Nanobody design against SH3 domain-binding glutamic acid-rich-like protein 3

The target was SH3 domain-binding glutamic acid-rich-like protein 3.

Target sequence: MGVIVYVSSVSSSTELKKHQQKITMVLDGKKIPYEVKDIASSEEAKTEMKHLAGVDAHPPQIANDNVYCGDFFGFDEAVESEELTQFLKL

Starting nanobody, numbered sequentially along the chain: EVQLVESGGGLVQPGGSLTLSCAASGFTFSTYSMAWYRQAPGKKRELVAGILSSGITSYMDSVKGRFTISRDNAKNSVYLQMNSLRAEDTAVYYCAARPIDIDSERYWGQGTLVTVSS

This is the structural model for those sequences.
Amino acid sequence: MGVIVYVSSVSSSTELKKHQQKITMVLDGKKIPYEVKDIASSEEAKTEMKHLAGVDAHPPQIANDNVYCGDFFGFDEAVESEELTQFLKL
Amino acid sequence: EVQLVESGGGLVQPGGSLTLSCAASGFTFSTYSMAWYRQAPGKKRELVAGILSSGITSYMDSVKGRFTISRDNAKNSVYLQMNSLRAEDTAVYYCAARPIDIDSERYWGQGTLVTVSS
Repeated sequence: MGVIVYVSSVSSSTELKKHQQKITMVLDGKKIPYEVKDIASSEEAKTEMKHLAGVDAHPPQIANDNVYCGDFFGFDEAVESEELTQFLKL
Repeated sequence: EVQLVESGGGLVQPGGSLTLSCAASGFTFSTYSMAWYRQAPGKKRELVAGILSSGITSYMDSVKGRFTISRDNAKNSVYLQMNSLRAEDTAVYYCAARPIDIDSERYWGQGTLVTVSS
């Protein structure tokens, strides 16, 4: 019950918006519970994301509670290799 | 027809350097994210580094600080500069392209072999 997706609602890149959408679409389709935290509307969420993924990290980023899972590249690979449960540390 | 052609693989000593190149054709290169994957004998393919169309990069932990991914949109090419090579970096390296419409399949190159001999 701890999957968190850090996103930005004010992302300037169509590519980043598509990555964020893909993550939530896959999680919804697999019925995996998750929470979305928007770093554009929450300084706390932004601080959390950078603490987990690094000061230079860009959304989207994925964690399970306070354990970092990865970014879109890692997520996409986990979906393709059918290892999403392992990637999400579920 | 989409083509991704890797080059620059070879035999190198530990601690050495190698530059991989991937030449792309058959699609609008500047709108795609690009990535390098590798597959060692007996292991599954793993993501090494990625670069978004915006230039944002991502690296697996074991290569951070040693490998640098870059792209040259004018030459339709993506590169992987590999420094401080280790025996564990031995693998076939594959170039991949991900469309901005991520519902579409990735495109893959044929691979180039990198051997780091201790």

All structures and outcomes described here were computed, and none was measured in an experiment.

Round 1. Changing Ile100 to Glu in the nanobody's CDR3 was predicted to be tolerated, ranking about level with the starting design, which remained the incumbent. The isoleucine had rested against target Thr14 and Glu15. Glutamate kept only Thr14, while binder Ser33 picked up a contact with target Phe73. A hydrophobic side chain therefore seemed dispensable at position 100.

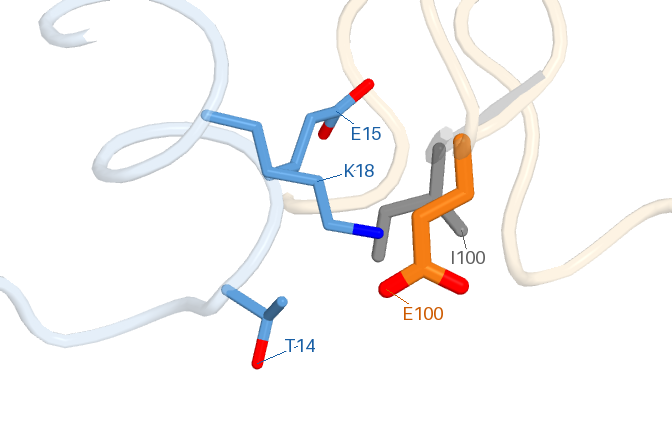
Ile100 to Glu beside target Thr14, Glu15 and Lys18, with the old side chain in gray, the new one in orange and target residues in blue. These views use one predicted model apiece and draw its polar contacts as dashes; the description keeps to bonds found in a majority of the models.

Round 2. Ser58 to Tyr in CDR2, together with Ile100 to Val, ranked far lower. The serine had hydrogen-bonded to target Asp71 and lain against Phe73, whereas the variant could not be placed reliably on the target. Since position 100 had just accepted a more drastic substitution, crowding by the tyrosine ring was the likelier cause, although neither change was tested alone.

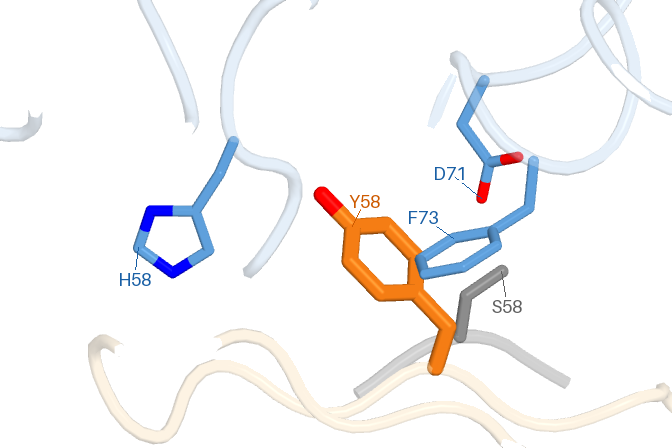
Ser58 to Tyr, shown with target His58, Asp71 and Phe73.

Round 3. With Thr31 changed to Ile in CDR1, predicted affinity stayed about the same, and the change was not kept. Neither side chain made a lasting contact with the target, which probably explained the indifference. A new contact between binder Ile102 and target Lys18 brought no evident benefit.

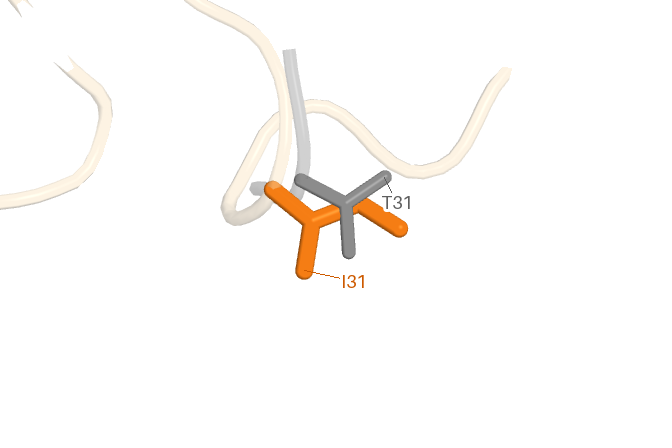
Thr31 to Ile, with no target residue near enough to be drawn.

Round 4. Arg98 to Glu and Arg106 to Ser, both in CDR3, decreased predicted affinity sharply. The arginines had faced an acidic helical stretch of the target, Arg98 forming salt bridges with its Asp76 and Glu80, and Arg106 with its Glu77 and Glu80. The variant had no convincing binding mode. Removing both positive charges and presenting a carboxylate instead probably turned attraction into repulsion.

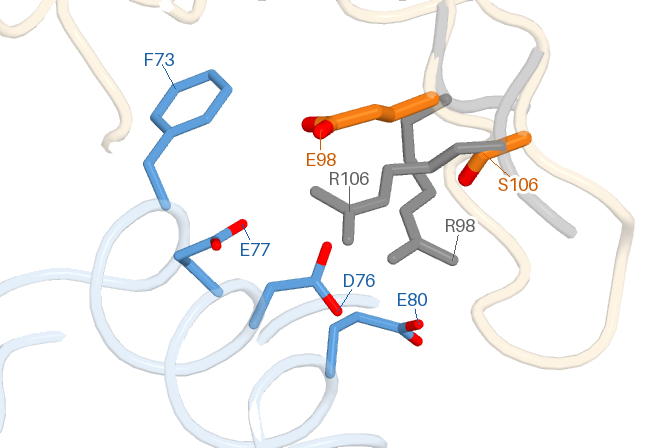
Arg98 to Glu and Arg106 to Ser, overlaid on the earlier pose beside target Phe73, Asp76, Glu77 and Glu80.

Round 5. Ser53 to Asn in CDR2 left the ranking essentially unchanged, and the incumbent stood. Serine had engaged target Glu15 through both backbone and side-chain hydrogen bonds, and asparagine kept only the backbone interaction. The bond from the hydroxyl apparently contributed little.

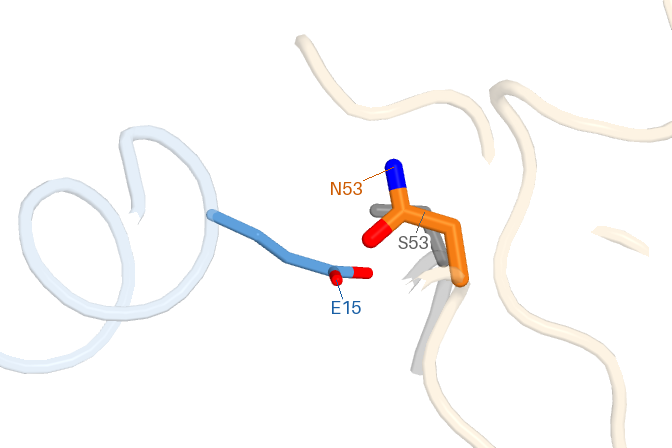
Ser53 to Asn next to target Glu15.

Round 6. Tyr32 to Lys in CDR1, paired with Ile100 to Met, ranked higher, and both changes passed into the new incumbent. Position 32 only grazed target Glu15 before and after, and methionine gave up the isoleucine's contacts with target Thr14 and Glu15. The visible gain was at binder Ser33, which now hydrogen-bonded to target Glu15 and met Phe73. The pair may have helped indirectly by letting CDR1 settle against the target, but neither change could be credited separately.

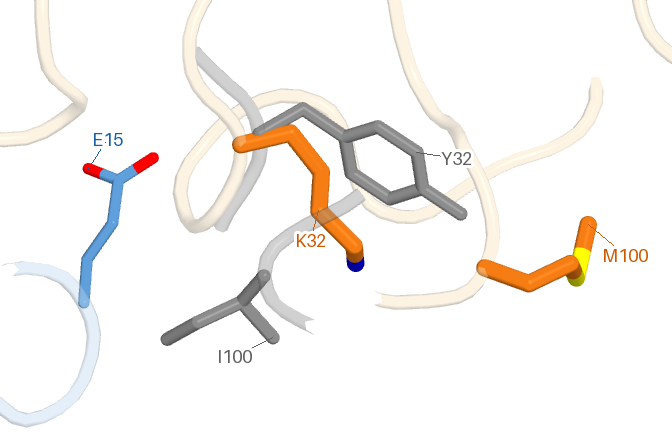
Tyr32 to Lys and Ile100 to Met near target Glu15, with the old binder overlaid on the new pose.

Round 7. Ile51 to Phe in CDR2 was predicted to be severely damaging. Either residue merely brushed target Phe73, so the differences lay elsewhere. Binder Ala35 gained a contact with that ring, but framework Tyr37 lost a hydrogen bond to target Glu77, and binder Arg106 lost its salt bridge with target Glu80. The larger side chain may have disturbed the nanobody's own packing and shifted it on the acidic helix.

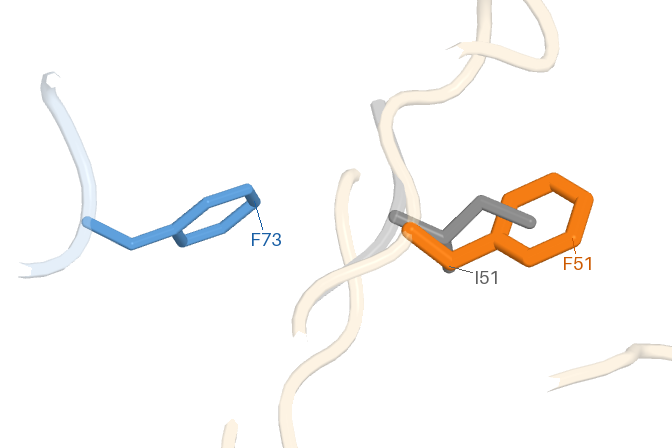
Ile51 to Phe, shown with target Phe73.

Round 8. Predicted affinity decreased greatly when Ser53 was changed to Tyr. The local contacts did not explain this, since tyrosine still hydrogen-bonded to target Glu15 and also packed against it, while binder Leu52 and Ile56 gained contacts with target His19 and Leu16, respectively. However, binder Ser33 lost its backbone hydrogen bond to target Glu15, and binder Tyr37 its bond to target Glu77. Unlike the smaller asparagine, the ring perhaps fitted only by displacing the rest of the interface.

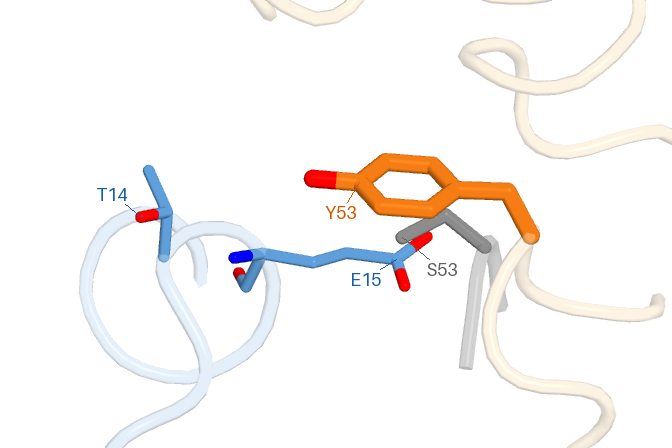
Ser53 to Tyr beside target Thr14 and Glu15.

Round 9. Arg106 to Ser, now on its own, ranked far below the incumbent. Without the arginine's salt bridges to target Glu77 and Glu80, no dependable model of the complex emerged. This isolated one half of the pair from round 4 and suggested that a short, neutral side chain could not stand in for arginine's reach and charge, even with binder Arg98 intact.

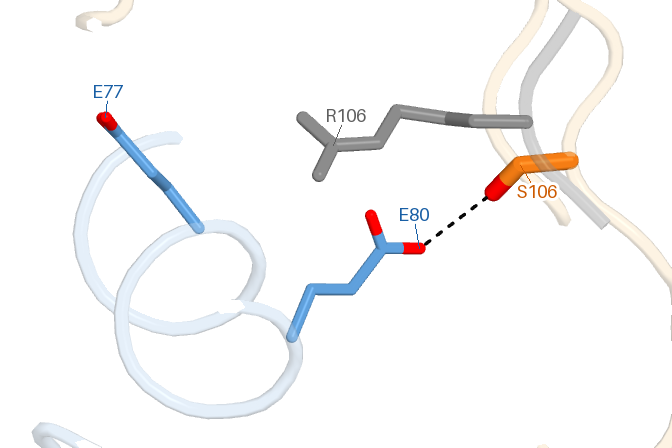
Arg106 to Ser, shown with target Glu77 and Glu80.

Round 10. The combination of Gly50 to Glu in CDR2 and Arg106 to Lys was predicted to be highly damaging, and the variant's position on the target was uncertain. Lysine preserved the charge that had paired with target Glu77 and Glu80, but lacked arginine's broad hydrogen-bonding group. Glutamate added bulk and charge where glycine had lightly touched target Phe73. Either could have been responsible, so whether lysine would serve at 106 remained open.

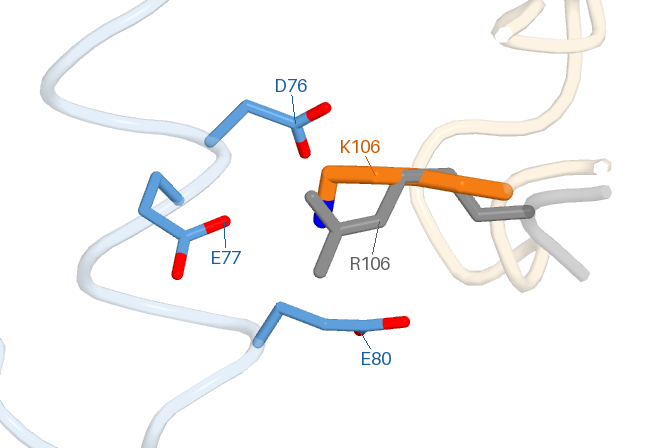
Arg106 to Lys, overlaid on the earlier pose near target Asp76, Glu77 and Glu80.

Round 11. Leu52 to His in CDR2 increased predicted affinity, and the histidine joined Lys32 and Met100 in the incumbent. Leucine had lain against target Glu15 and Phe73, whereas histidine settled against the target's helical Leu16 and His19. A flat, partly polar ring plausibly suited this mixed surface better than a branched aliphatic chain. No new hydrogen bond appeared, which pointed to improved fit.

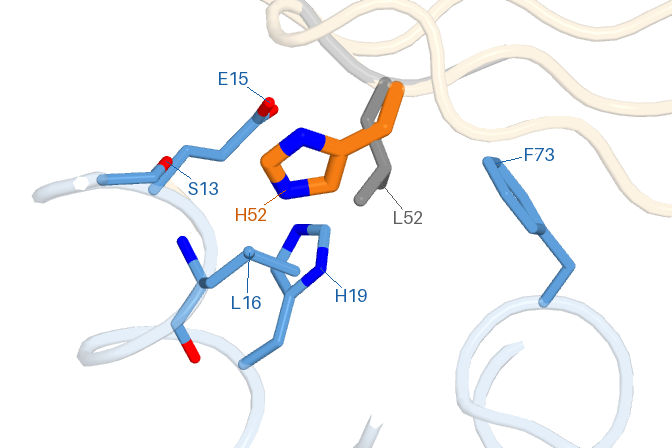
Leu52 to His among target Ser13, Glu15, Leu16, His19 and Phe73.

Round 12. A variant carrying Ser54 to Glu in CDR2 and Arg98 to Ile ranked much lower. Glu54 made more contact than serine had, hydrogen-bonding to target Ser13 and packing against it and Leu16. Ile98 reached target Phe72 but surrendered the salt bridges to Asp76 and Glu80, and binder Tyr37 came away from target Glu77. The lost charge pairing probably outweighed the new packing, though a cost from Glu54 could not be excluded.

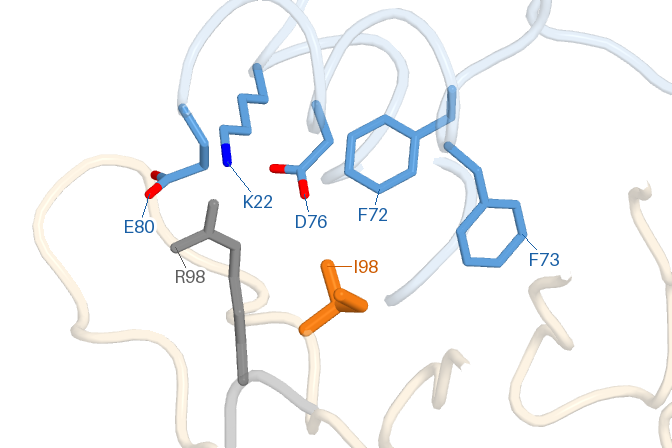
Arg98 to Ile, shown with target Lys22, Phe72, Phe73, Asp76 and Glu80.

Round 13. Changing Ser58 to Asp brought a large decrease in predicted affinity and left no credible docked arrangement. A hydroxyl that had hydrogen-bonded to target Asp71 became a carboxylate, likely to repel that residue and to sit poorly against target Phe73. Together with round 2, this suggested that position 58 needed to be both small and uncharged.

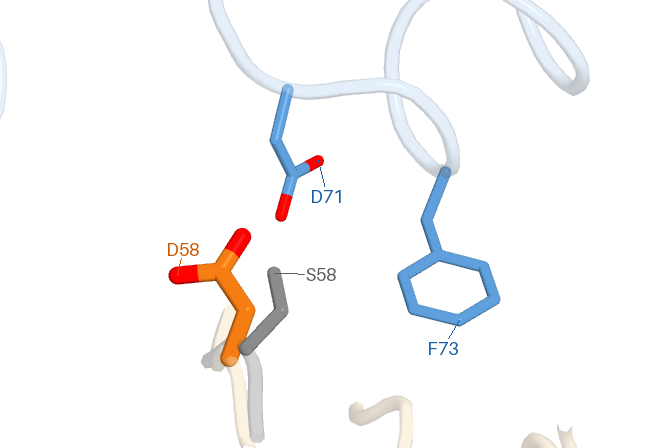
Ser58 to Asp next to target Asp71 and Phe73.

Round 14. Lys32 to His in CDR1 and Asp103 to Glu in CDR3 were together predicted to be very damaging. Position 32 stayed at the fringe of target Glu15. Asp103 had formed a salt bridge with target Lys22, but glutamate lost it and only skimmed target Met25. Other losses included binder Ile102's contact with target His19 and binder Tyr37's hydrogen bond. The extra methylene may have spoiled the geometry despite conserving the charge, although the histidine's share was unknown.

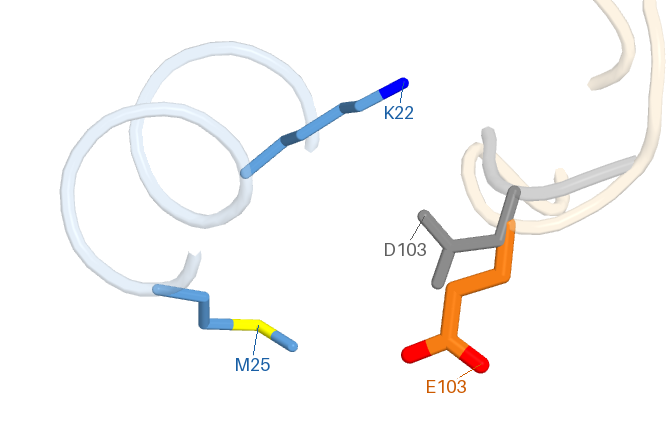
Asp103 to Glu beside target Lys22 and Met25.

Round 15. Ser33 to Arg in CDR1 ranked far lower. The serine had been tucked against target Phe73 while hydrogen-bonding to Glu15, and with arginine the complex could not be modelled with confidence. Although the neighbourhood was acidic, there was probably no room for so long a side chain.

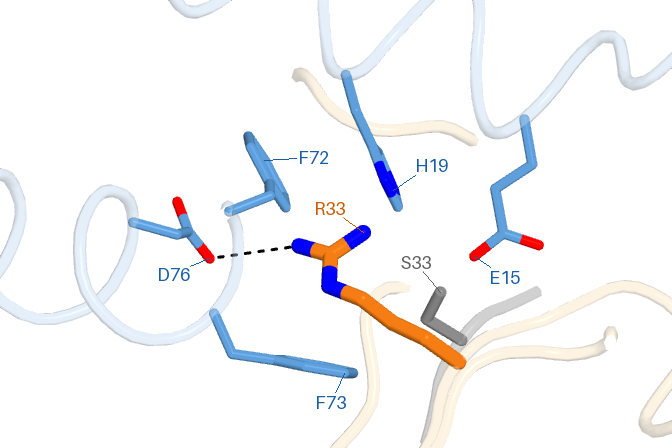
Ser33 to Arg among target Glu15, His19, Phe72, Phe73 and Asp76.

Round 16. Arg106 to Ser came up again, this time in the incumbent carrying His52, and predicted affinity decreased steeply. Here a complex could be modelled, but serine made no persistent contact where arginine had bridged target Glu77 and Glu80. Binder Tyr37 also lost its hydrogen bond to Glu77. Neither His52 nor new packing of binder Met100 against target Glu15 and Lys18 appeared to compensate.

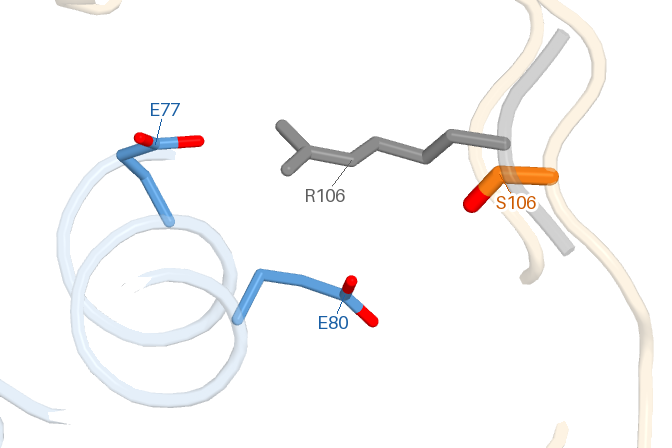
Arg106 to Ser opposite target Glu77 and Glu80.

Round 17. Reverting His52 to Leu while changing Pro99 to Asn in CDR3 was predicted to be strongly damaging. Leucine touched target Glu15, His19 and Phe73 but lost Leu16. Position 99 had no stable target contact in either form, yet nearby Arg98 and Ile102 lost packing against target Glu80 and His19, while binder Asp101 gained a salt bridge with target Lys18. The reversion presumably undid the gain of round 11, and removing the proline may also have loosened CDR3.

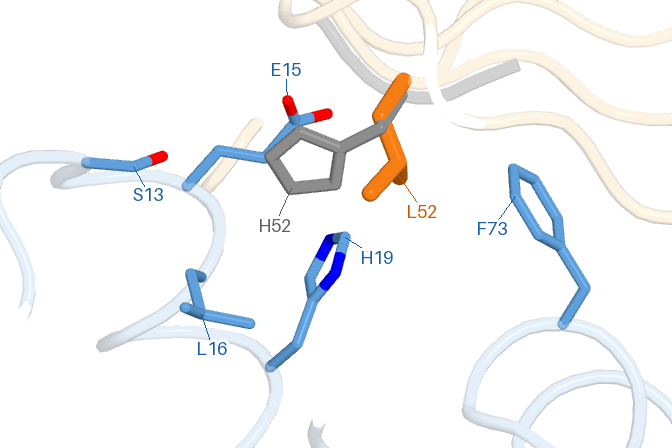
His52 to Leu among target Ser13, Glu15, Leu16, His19 and Phe73.

Round 18. With Arg98 changed to Pro, the design ranked far lower. Proline did not engage the target, so this position's salt bridges to target Asp76 and Glu80 disappeared, and binder Ile102 lost its hold on target His19 and Lys22. Binder Arg106 picked up Asp76, and the like-charge approach of Arg98 to Lys22 was gone, but neither sufficed. Proline probably distorted the loop as well as removing a useful charge.

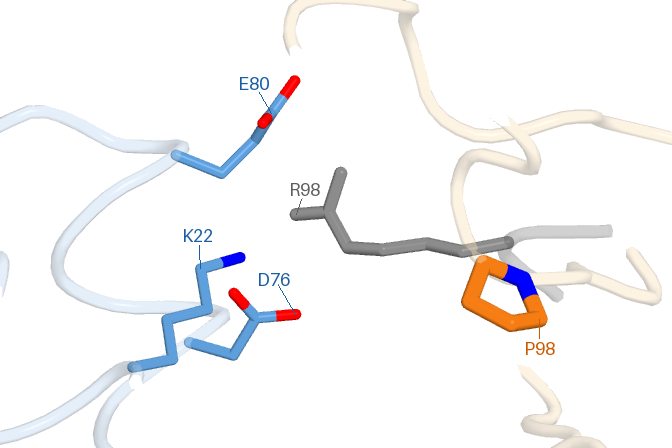
Arg98 to Pro, shown with target Lys22, Asp76 and Glu80.

Round 19. Ile51 to Trp caused a large decrease in predicted affinity. As with phenylalanine, the residue itself hardly met target Phe73, binder Ala35 gained contact with that ring, and binder Tyr37 lost its hydrogen bond to target Glu77. Binder Ser58 also lost its packing against Phe73. The similar behaviour of both aromatics supported a structural role for Ile51.

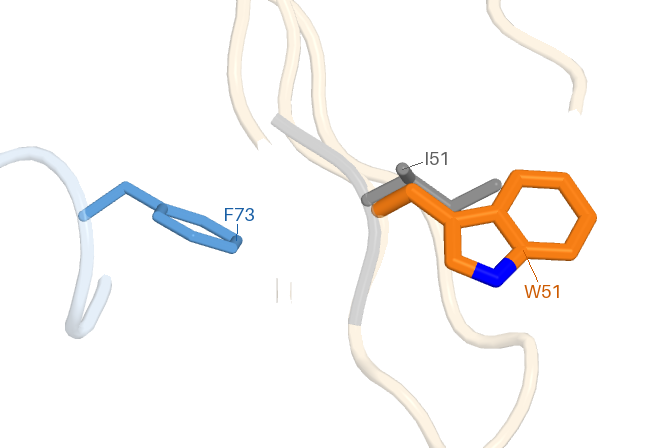
Ile51 to Trp near target Phe73.

The best design overall was the incumbent from round 11, which carried Tyr32 to Lys, Leu52 to His and Ile100 to Met. It ranked far higher than the starting nanobody, and its interface was predicted with confidence.

Final sequence: EVQLVESGGGLVQPGGSLTLSCAASGFTFSTKSMAWYRQAPGKKRELVAGIHSSGITSYMDSVKGRFTISRDNAKNSVYLQMNSLRAEDTAVYYCAARPMDIDSERYWGQGTLVTVSS

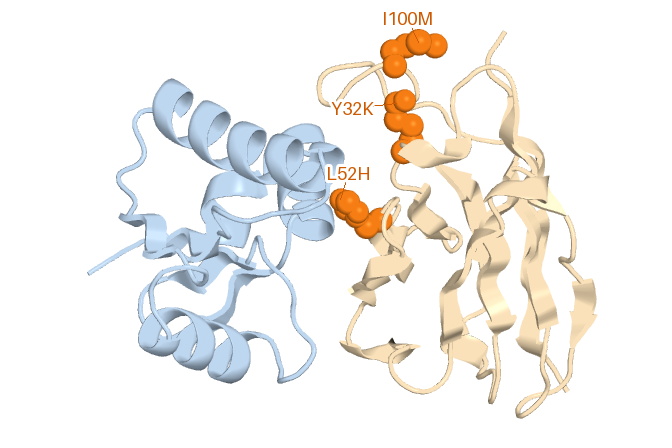
The whole final complex, with the target in pale blue, the binder in pale orange and the side chains that differ from the start as orange spheres.

The predictions favored a binder that met the target's acidic helix with long, positive side chains, Arg98 pairing with target Asp76 and Glu80, and Arg106 with target Glu77 and Glu80. The framework joined in, with Lys44 pairing with target Glu83 and Tyr37 hydrogen-bonding to Glu77, a bond lost in many low-ranking variants. In CDR3, hydrophobic Ile102 covered target His19, Lys22 and Phe72, and the short, acidic Asp103 paired with Lys22, though neither was varied alone.

Around target Phe73, which framework Leu47 also touched, the preference was for small, neutral hydrogen-bonding residues: binder Ser33 toward target Glu15 and binder Ser58 toward target Asp71. Histidine was favored over leucine at binder position 52, lying against target Leu16 and His19, and either serine or asparagine served at 53. Binder positions 31 and 100 appeared more forgiving.

The predictions argued against removing either arginine, putting bulky residues at binder positions 33, 51 or 53, and placing an acid, or probably a large ring, at 58. On the less direct evidence of paired changes, they also favored leaving the binder's Gly50, Pro99 and Asp103 alone. Extra packing did not rescue any design that had weakened its polar contacts with the acidic helix.